The target is the quinol monooxygenase YgiN from Variovorax.

Target sequence: MKRMIRYRLKADCVAENERLAAAVYEELRRVRPAGLRYATFRLDDGVSFVHLVSYEENTATDTLTSLASFKAFTAGVRDRCEDPPVTTELKEIGSYGFFDR

Starting minibinder: SKEEKLRREQEKLYKEQRKKFEKLFNKYKGFDPKLLEKMFNDAADQVNIKMMIDGISYEKAEKLMDQYLKEIEEIAKAS

Backbone model:
């Protein structure tokens, strides 16, 4: 499974969103859940964000969303947004340095 | 498109669960109306993200929201 999530924040919410996201990565480095690949990018407009999420085969479907830090990150996310989160399913057609196959 | 279907399902779920929440809100608003609103919207945000990432069905998302509403009611009762 590979998905992209995109949203655009209210300008005064960027610092809080980045702080909450940083807590997710701190938990991920500590817990090191198997089979999850996750990345977060801020776009050049300074307020739009893209998250990539991928699960290897046999990864529990709630691996990311069950993390306490991720629940804290998603709480109130719509109130932080000018454009709320949308998701797109990705079909991998190639990978180098990410999903090596 | 799958994205449009998901957005419509999320909007439908929110509207339906909002009606259930309003009954709870009217019964317990003397407790803390701002806290009740926050608990509901945080739960709705979490379930929307599970629909996006975990790929849970509308029916499973509805059951999760029903569970969150019960938890919110128990907190309000205990006050």

Every structure and binding outcome here comes from computation, not from measurement.

Q: Binder Asp45, on helix 2, hydrogen-bonds to the backbone of target Gly76 and Val77 and forms a salt bridge with Arg78. Would an Asp45 to Ala variant outcompete the baseline, for now the starting design?

A: No, plausibly it would lose. Alanine only grazes target Thr74, Ala75 and Val77, and binder Asp42 also loses its bond to Gly76. A methyl group can neither accept hydrogen bonds nor pair with arginine, which likely explains the drop.

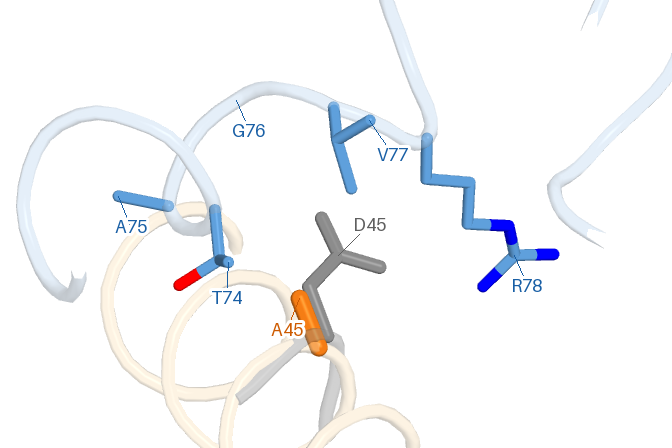
Binder Asp45 to Ala near target Gly76, Val77 and Arg78, with the old side chain gray, the new one orange and the target blue. These views use one predicted model apiece and draw its polar contacts as dashes; the discussion ignores those that don't recur across predictions.

Q: Binder Gln46, also on helix 2, rests against target Lys71. With Gln46 to Trp, does the binder become less sticky?

A: Yes, it is predicted to be less sticky. Tryptophan reaches target Thr65 as well as Lys71, but binder Asp42 and Asp45 both lose their bonds to the Gly76 backbone. Accommodating this wide double ring may pull the helix off that loop.

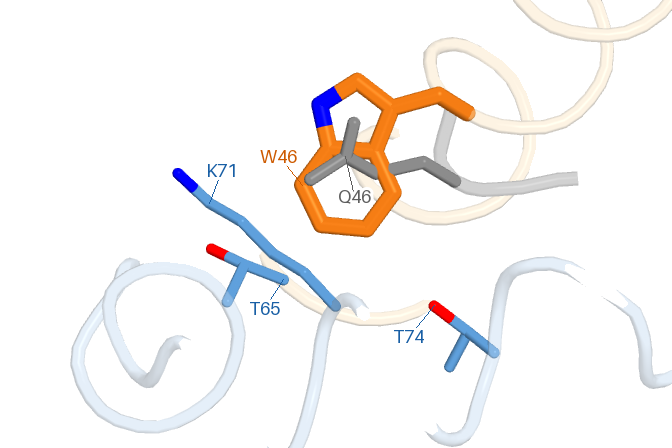
Binder Gln46 to Trp near target Thr65, Lys71 and Thr74.

Q: On helix 2, binder Asp42 touches target Ala75 and bonds to the Gly76 backbone, while binder Asp54 touches Thr61 and Asp62 and bonds to Thr65. Does binding rise after Asp42 to Leu plus Asp54 to Glu?

A: No, predicted binding falls sharply. The model cannot place the binder reliably, so there are no new contacts to read. Disturbing polar anchors at both ends of the binding stretch may be too much, though the blame cannot be divided.

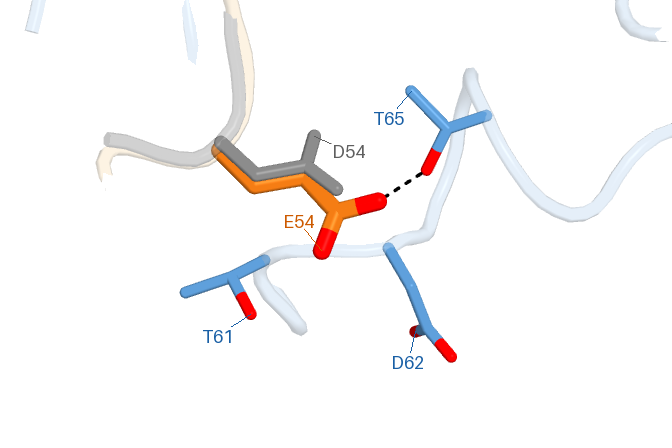
Binder Asp54 to Glu near target Thr61, Asp62 and Thr65.

Q: Binder Arg7, on helix 1, just brushes target Val86, and binder Asp42 holds the Ala75 and Gly76 loop. Were the binder to carry Arg7 to Lys and Asp42 to Leu, how would it fare?

A: Likely much worse than the baseline. Lys7 finds no lasting partner, and Leu42 touches target Ala75 but cannot bond to Gly76. Binder Asp45 also lets go of Val77. A weakened grip on the loop is a reasonable suspect, although neither swap is tested alone.

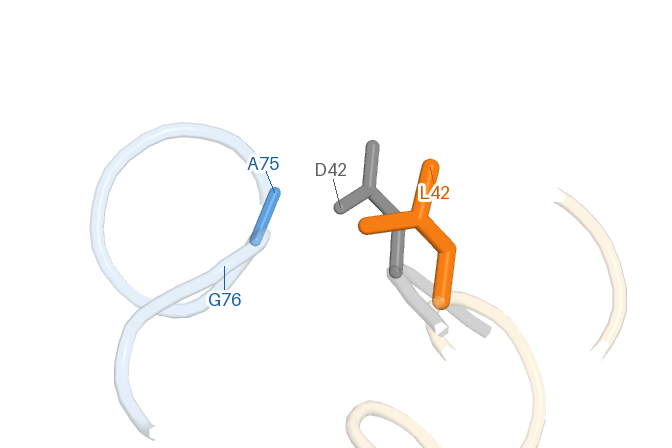
Binder Asp42 to Leu near target Ala75 and Gly76.

Q: Binder Asp45 engages target Gly76 through Arg78. Farther along helix 2, binder Met52 lies against the target strand at Pro85, Val86 and Thr87, and its backbone bonds to Arg3. Would Asp45 to Val with Met52 to Leu outcompete the baseline?

A: No, plausibly it would lose by a wide margin. No trustworthy bound arrangement emerges. Valine lacks the carboxylate, as alanine did, and branched leucine may fit the strand less well than flexible methionine, but their effects cannot be separated.

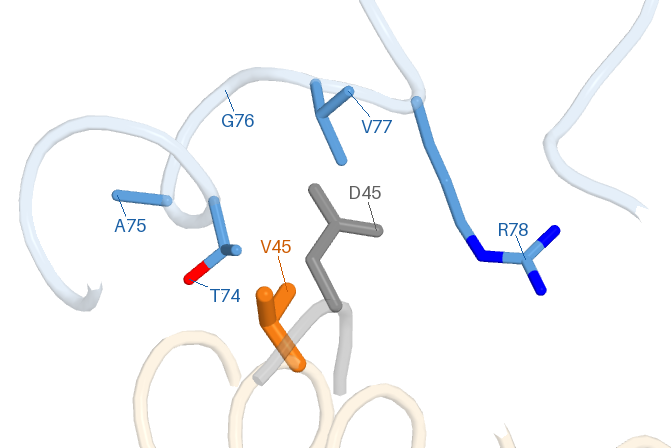
Binder Asp45 to Val near target Gly76, Val77 and Arg78.

Q: Binder Tyr14, on helix 1, makes only glancing contact with target Arg78. Does Tyr14 to Trp make the binder less sticky?

A: No, it is predicted to be about equally sticky, and the baseline stays. Tryptophan skims Arg78 just as tyrosine does, so the larger ring seems to add little at this edge of the interface.

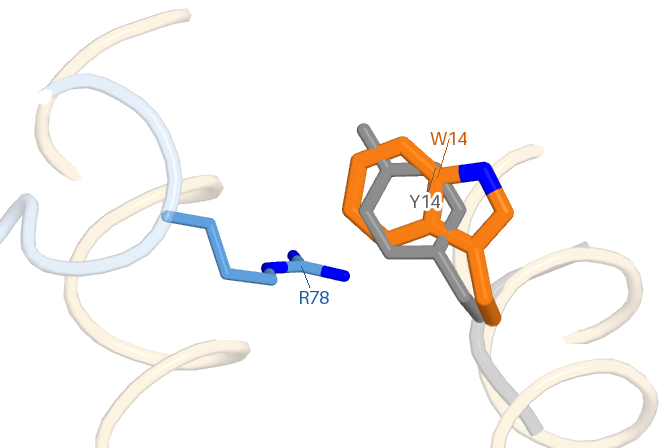
Binder Tyr14 to Trp near target Arg78.

Q: Binder Lys50, on helix 2, leans on target Thr65 and hydrogen-bonds to it. Does binding rise after Lys50 to Thr?

A: Yes, predicted binding rises, and this variant becomes the baseline. Threonine hardly reaches Thr65, while binder Gln46 gains contact with target Thr74 and Ala75. A shorter side chain may let the helix settle differently, but the contacts do not clearly explain the gain.

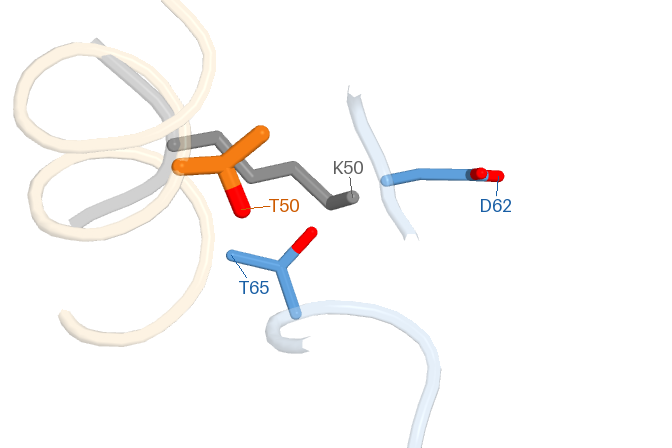
Binder Lys50 to Thr near target Asp62 and Thr65.

Q: Binder Gln46 now touches target Lys71, Thr74 and Ala75 and bonds to the Lys71 backbone. How would the binder fare with Gln46 to Tyr?

A: Likely better than the baseline, so the swap carries forward. Tyrosine lies against target Thr65, Lys71 and Thr74 and bonds to the Thr65 backbone, while binder Thr50 closes in on Thr65. A narrower ring tipped with a hydroxyl may suit this spot better than tryptophan, though that swap was made with Lys50 present.

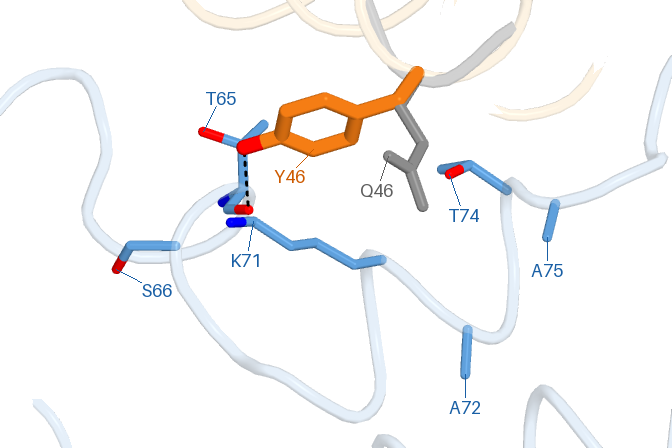
Binder Gln46 to Tyr near target Thr65, Lys71, Thr74 and Ala75.

Q: Binder Asp54 sits against target Asp62 and Thr65 and bonds to the latter. Would Asp54 to Glu, on its own, outcompete the baseline?

A: No, plausibly it would lose. Glutamate keeps those contacts and adds target Thr61, so the contacts alone do not account for the loss. Its longer, more flexible side chain may cost more to hold in place.

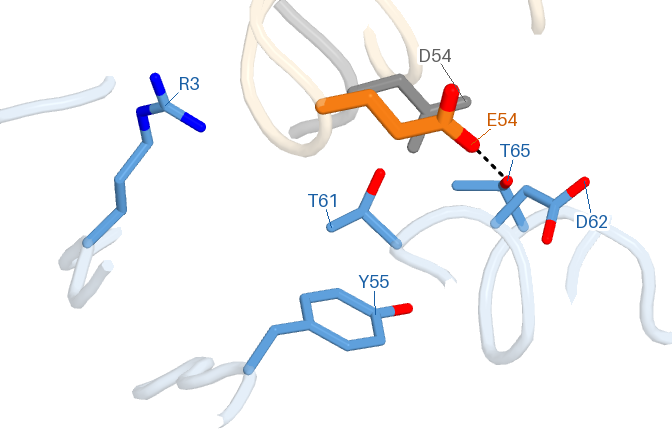
Binder Asp54 to Glu near target Thr61, Asp62 and Thr65.

Q: On helix 1, binder Lys2 forms a salt bridge with target Glu89, and binder Leu6 grazes Thr87. With Lys2 to Ala and Leu6 to Val, does the binder become less sticky?

A: No, predicted stickiness is about the same, and neither swap is kept. Both new residues lack a consistent target contact. The salt bridge seems dispensable, perhaps because water competes well for charges at the rim of an interface.

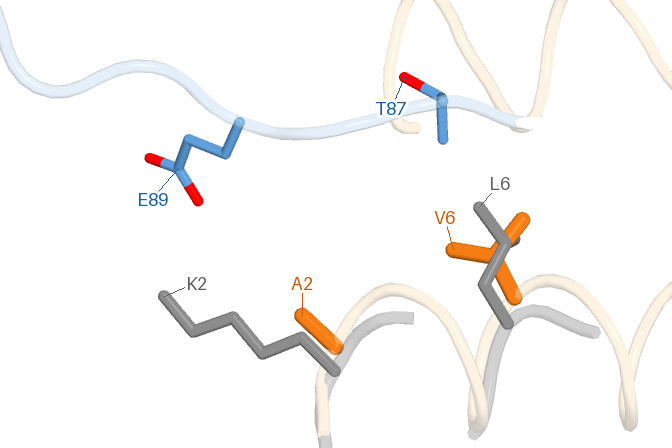
Binder Lys2 to Ala and Leu6 to Val near target Thr87 and Glu89.

Q: Binder Met52 rests on target Pro85 and Thr87, with its backbone bonded to Arg3. Does binding rise after Met52 to His?

A: No, predicted binding falls steeply. Histidine keeps the backbone bond and adds a hydrogen bond to Thr87, but leaves Pro85, and binder Ile53 loses target Ile5. A stiff, polar ring appears to be a poor substitute for a pliable, greasy chain here.

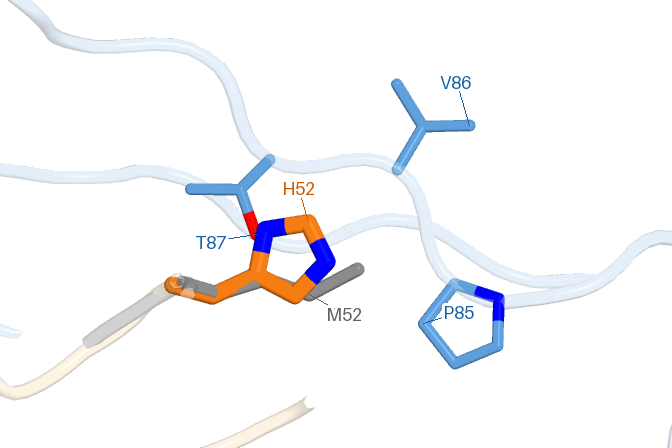
Binder Met52 to His near target Pro85, Val86 and Thr87.

Q: Binder Asp54 still touches target Asp62 and bonds to Thr65. Were the binder to carry Asp54 to Tyr, how would it fare?

A: Likely far worse than the baseline. Tyrosine contacts target Tyr55, Leu64 and Thr65 and bonds to Tyr55 through backbone, but the Thr65 bond disappears. So do the distant links from binder Glu3 to target Thr88 and binder Asp45 to target Arg78, suggesting that the ring shifts the whole binder.

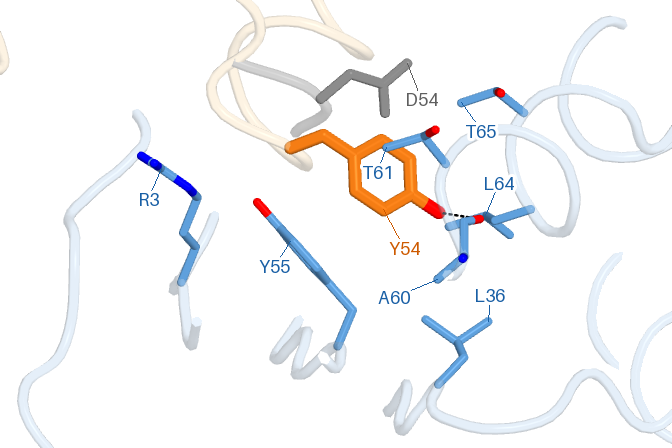
Binder Asp54 to Tyr near target Tyr55, Leu64 and Thr65.

Q: Binder Asp45 bonds to the backbone of target Gly76 and Val77 and pairs with Arg78. Would Asp45 to Glu outcompete the baseline?

A: No, plausibly it would lose. Glutamate keeps the backbone bonds but gives up the salt bridge and brings its negative charge close to target Asp79. Together with the alanine result, this suggests that the site needs both aspartate's charge and its short reach.

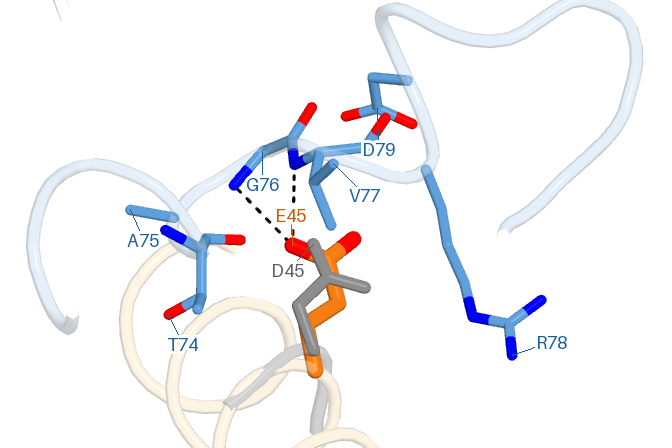
Binder Asp45 to Glu near target Gly76, Val77, Arg78 and Asp79.

Q: Binder Ile49, on helix 2, touches target Phe70, Thr74 and Pro85, and binder Thr50 touches Thr65. With Ile49 to Trp and Thr50 back to Lys, does the binder become less sticky?

A: No, it is predicted to become stickier, and both swaps enter the baseline. Tryptophan keeps isoleucine's partners and adds target Ile5, Tyr7, Phe73 and Val77, while Lys50 regains its bond to Thr65. Fuller occupation of this hydrophobic pocket is an appealing explanation, especially as threonine beat lysine earlier, but the pair does not isolate it.

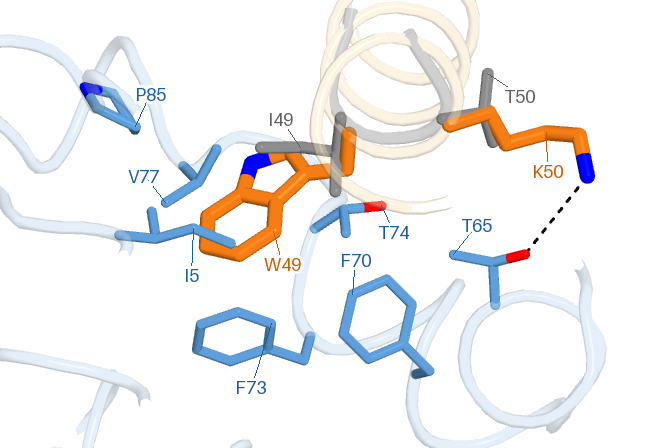
Binder Ile49 to Trp and Thr50 to Lys near target Ile5, Thr65, Phe70, Phe73 and Val77.

Q: In this baseline, binder Asp54 touches target Thr61 and Asp62 and bonds to Thr65. Does binding rise after Asp54 to His?

A: No, predicted binding falls. Histidine keeps the Thr65 bond, adds another to the Thr61 backbone and reaches target Tyr55, while binder Tyr68, on helix 3, loses its bond to target Lys71. Once again, a bigger residue seems to fit less well despite making new contacts.

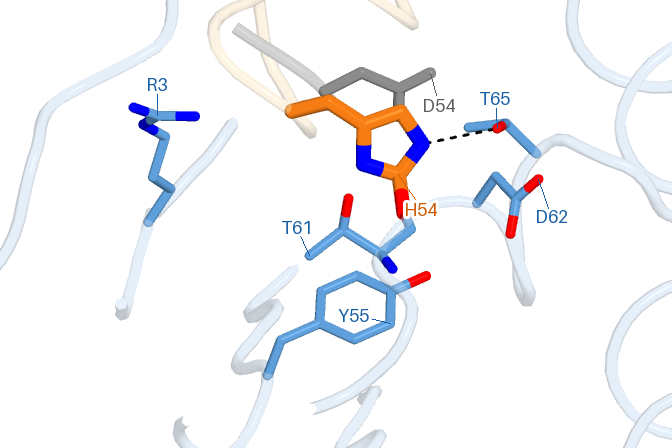
Binder Asp54 to His near target Tyr55, Thr61 and Thr65.

Q: Binder Asp54, bonded to target Thr65, also lies beside the negatively charged Asp62. How would the binder fare with Asp54 to Arg?

A: Likely worse than the baseline. Arginine reaches target Tyr55 and bonds to the Thr61 backbone, but abandons Thr65. It is binder Lys50 that pairs with Asp62. Acidic, aromatic and basic replacements have all lost here, and all are larger than aspartate, so size may matter more than charge.

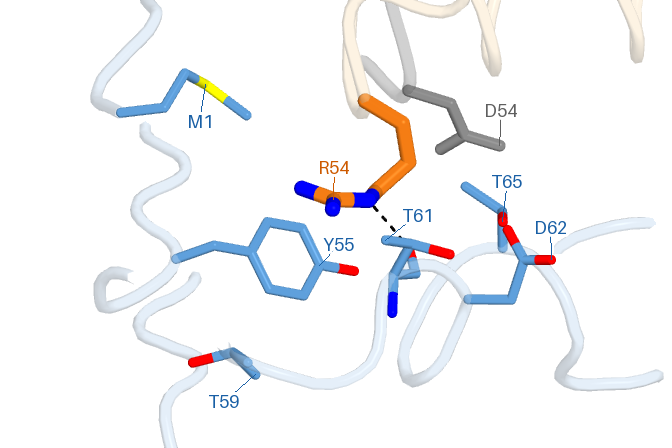
Binder Asp54 to Arg near target Tyr55, Thr61, Asp62 and Thr65.

Q: Binder Trp49 sits among target Ile5, Tyr7, Phe70, Phe73, Thr74, Val77 and Pro85. Would Trp49 to Phe outcompete the baseline?

A: Plausibly not; they look evenly matched, and tryptophan stays. Phenylalanine keeps all those partners except Tyr7, suggesting that a single aromatic ring fills the pocket well enough.

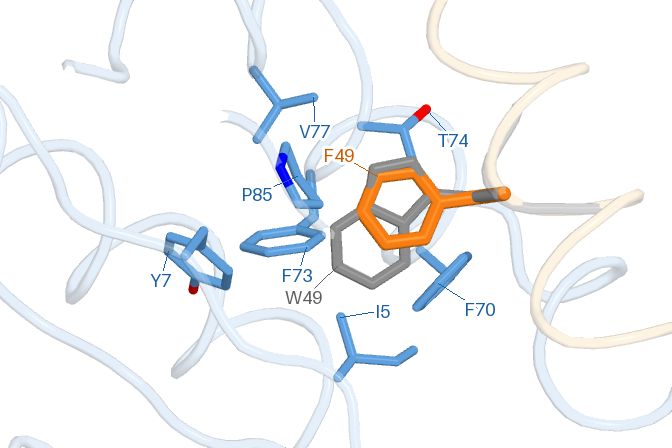
Binder Trp49 to Phe near target Ile5, Tyr7, Phe70 and Phe73.

The best design overall differs from the start by Gln46 to Tyr and Ile49 to Trp, with position 50 back at lysine. It is predicted to bind far better than the starting design, and its interface is modelled with confidence.

Final sequence: SKEEKLRREQEKLYKEQRKKFEKLFNKYKGFDPKLLEKMFNDAADYVNWKMMIDGISYEKAEKLMDQYLKEIEEIAKAS

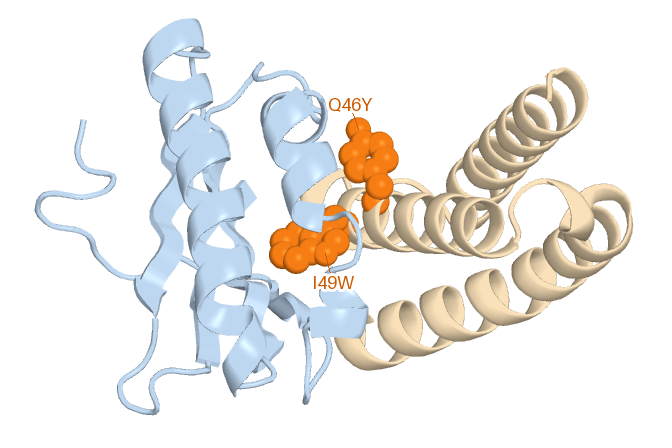
The whole final complex, with the target pale blue, the binder pale orange and the side chains that differ from the start as orange spheres.

The predictions favor an interface carried by binder helix 2, with a hydrophobic middle and short acidic anchors on either side. In the middle, they favor Trp or Phe at position 49, facing the target pocket around Ile5, Phe70, Phe73 and Val77, and Tyr at 46, spanning target Thr65 and Lys71. Flexible, nonpolar Met52 suits the target strand at Pro85 and Thr87. Binder Ile53 also meets target Ile5 and Phe70, but was never varied.

For the anchors, the predictions favor Asp45 against the target's Gly76 to Arg78 stretch and Asp54 beside target Thr65. Keeping Asp42 looks prudent, though it was only changed in pairs. Position 50 is less settled: threonine beats lysine in one setting, yet the best design carries lysine. On helix 1, the swaps at positions 2, 6 and 14 make little predicted difference.

The predictions argue against removing or lengthening the acid at 45, enlarging 54, or putting histidine at 52, and tryptophan at 46 loses in the one setting tried. Extra bulk appears to pay only where the target has room for it and the anchors stay in place.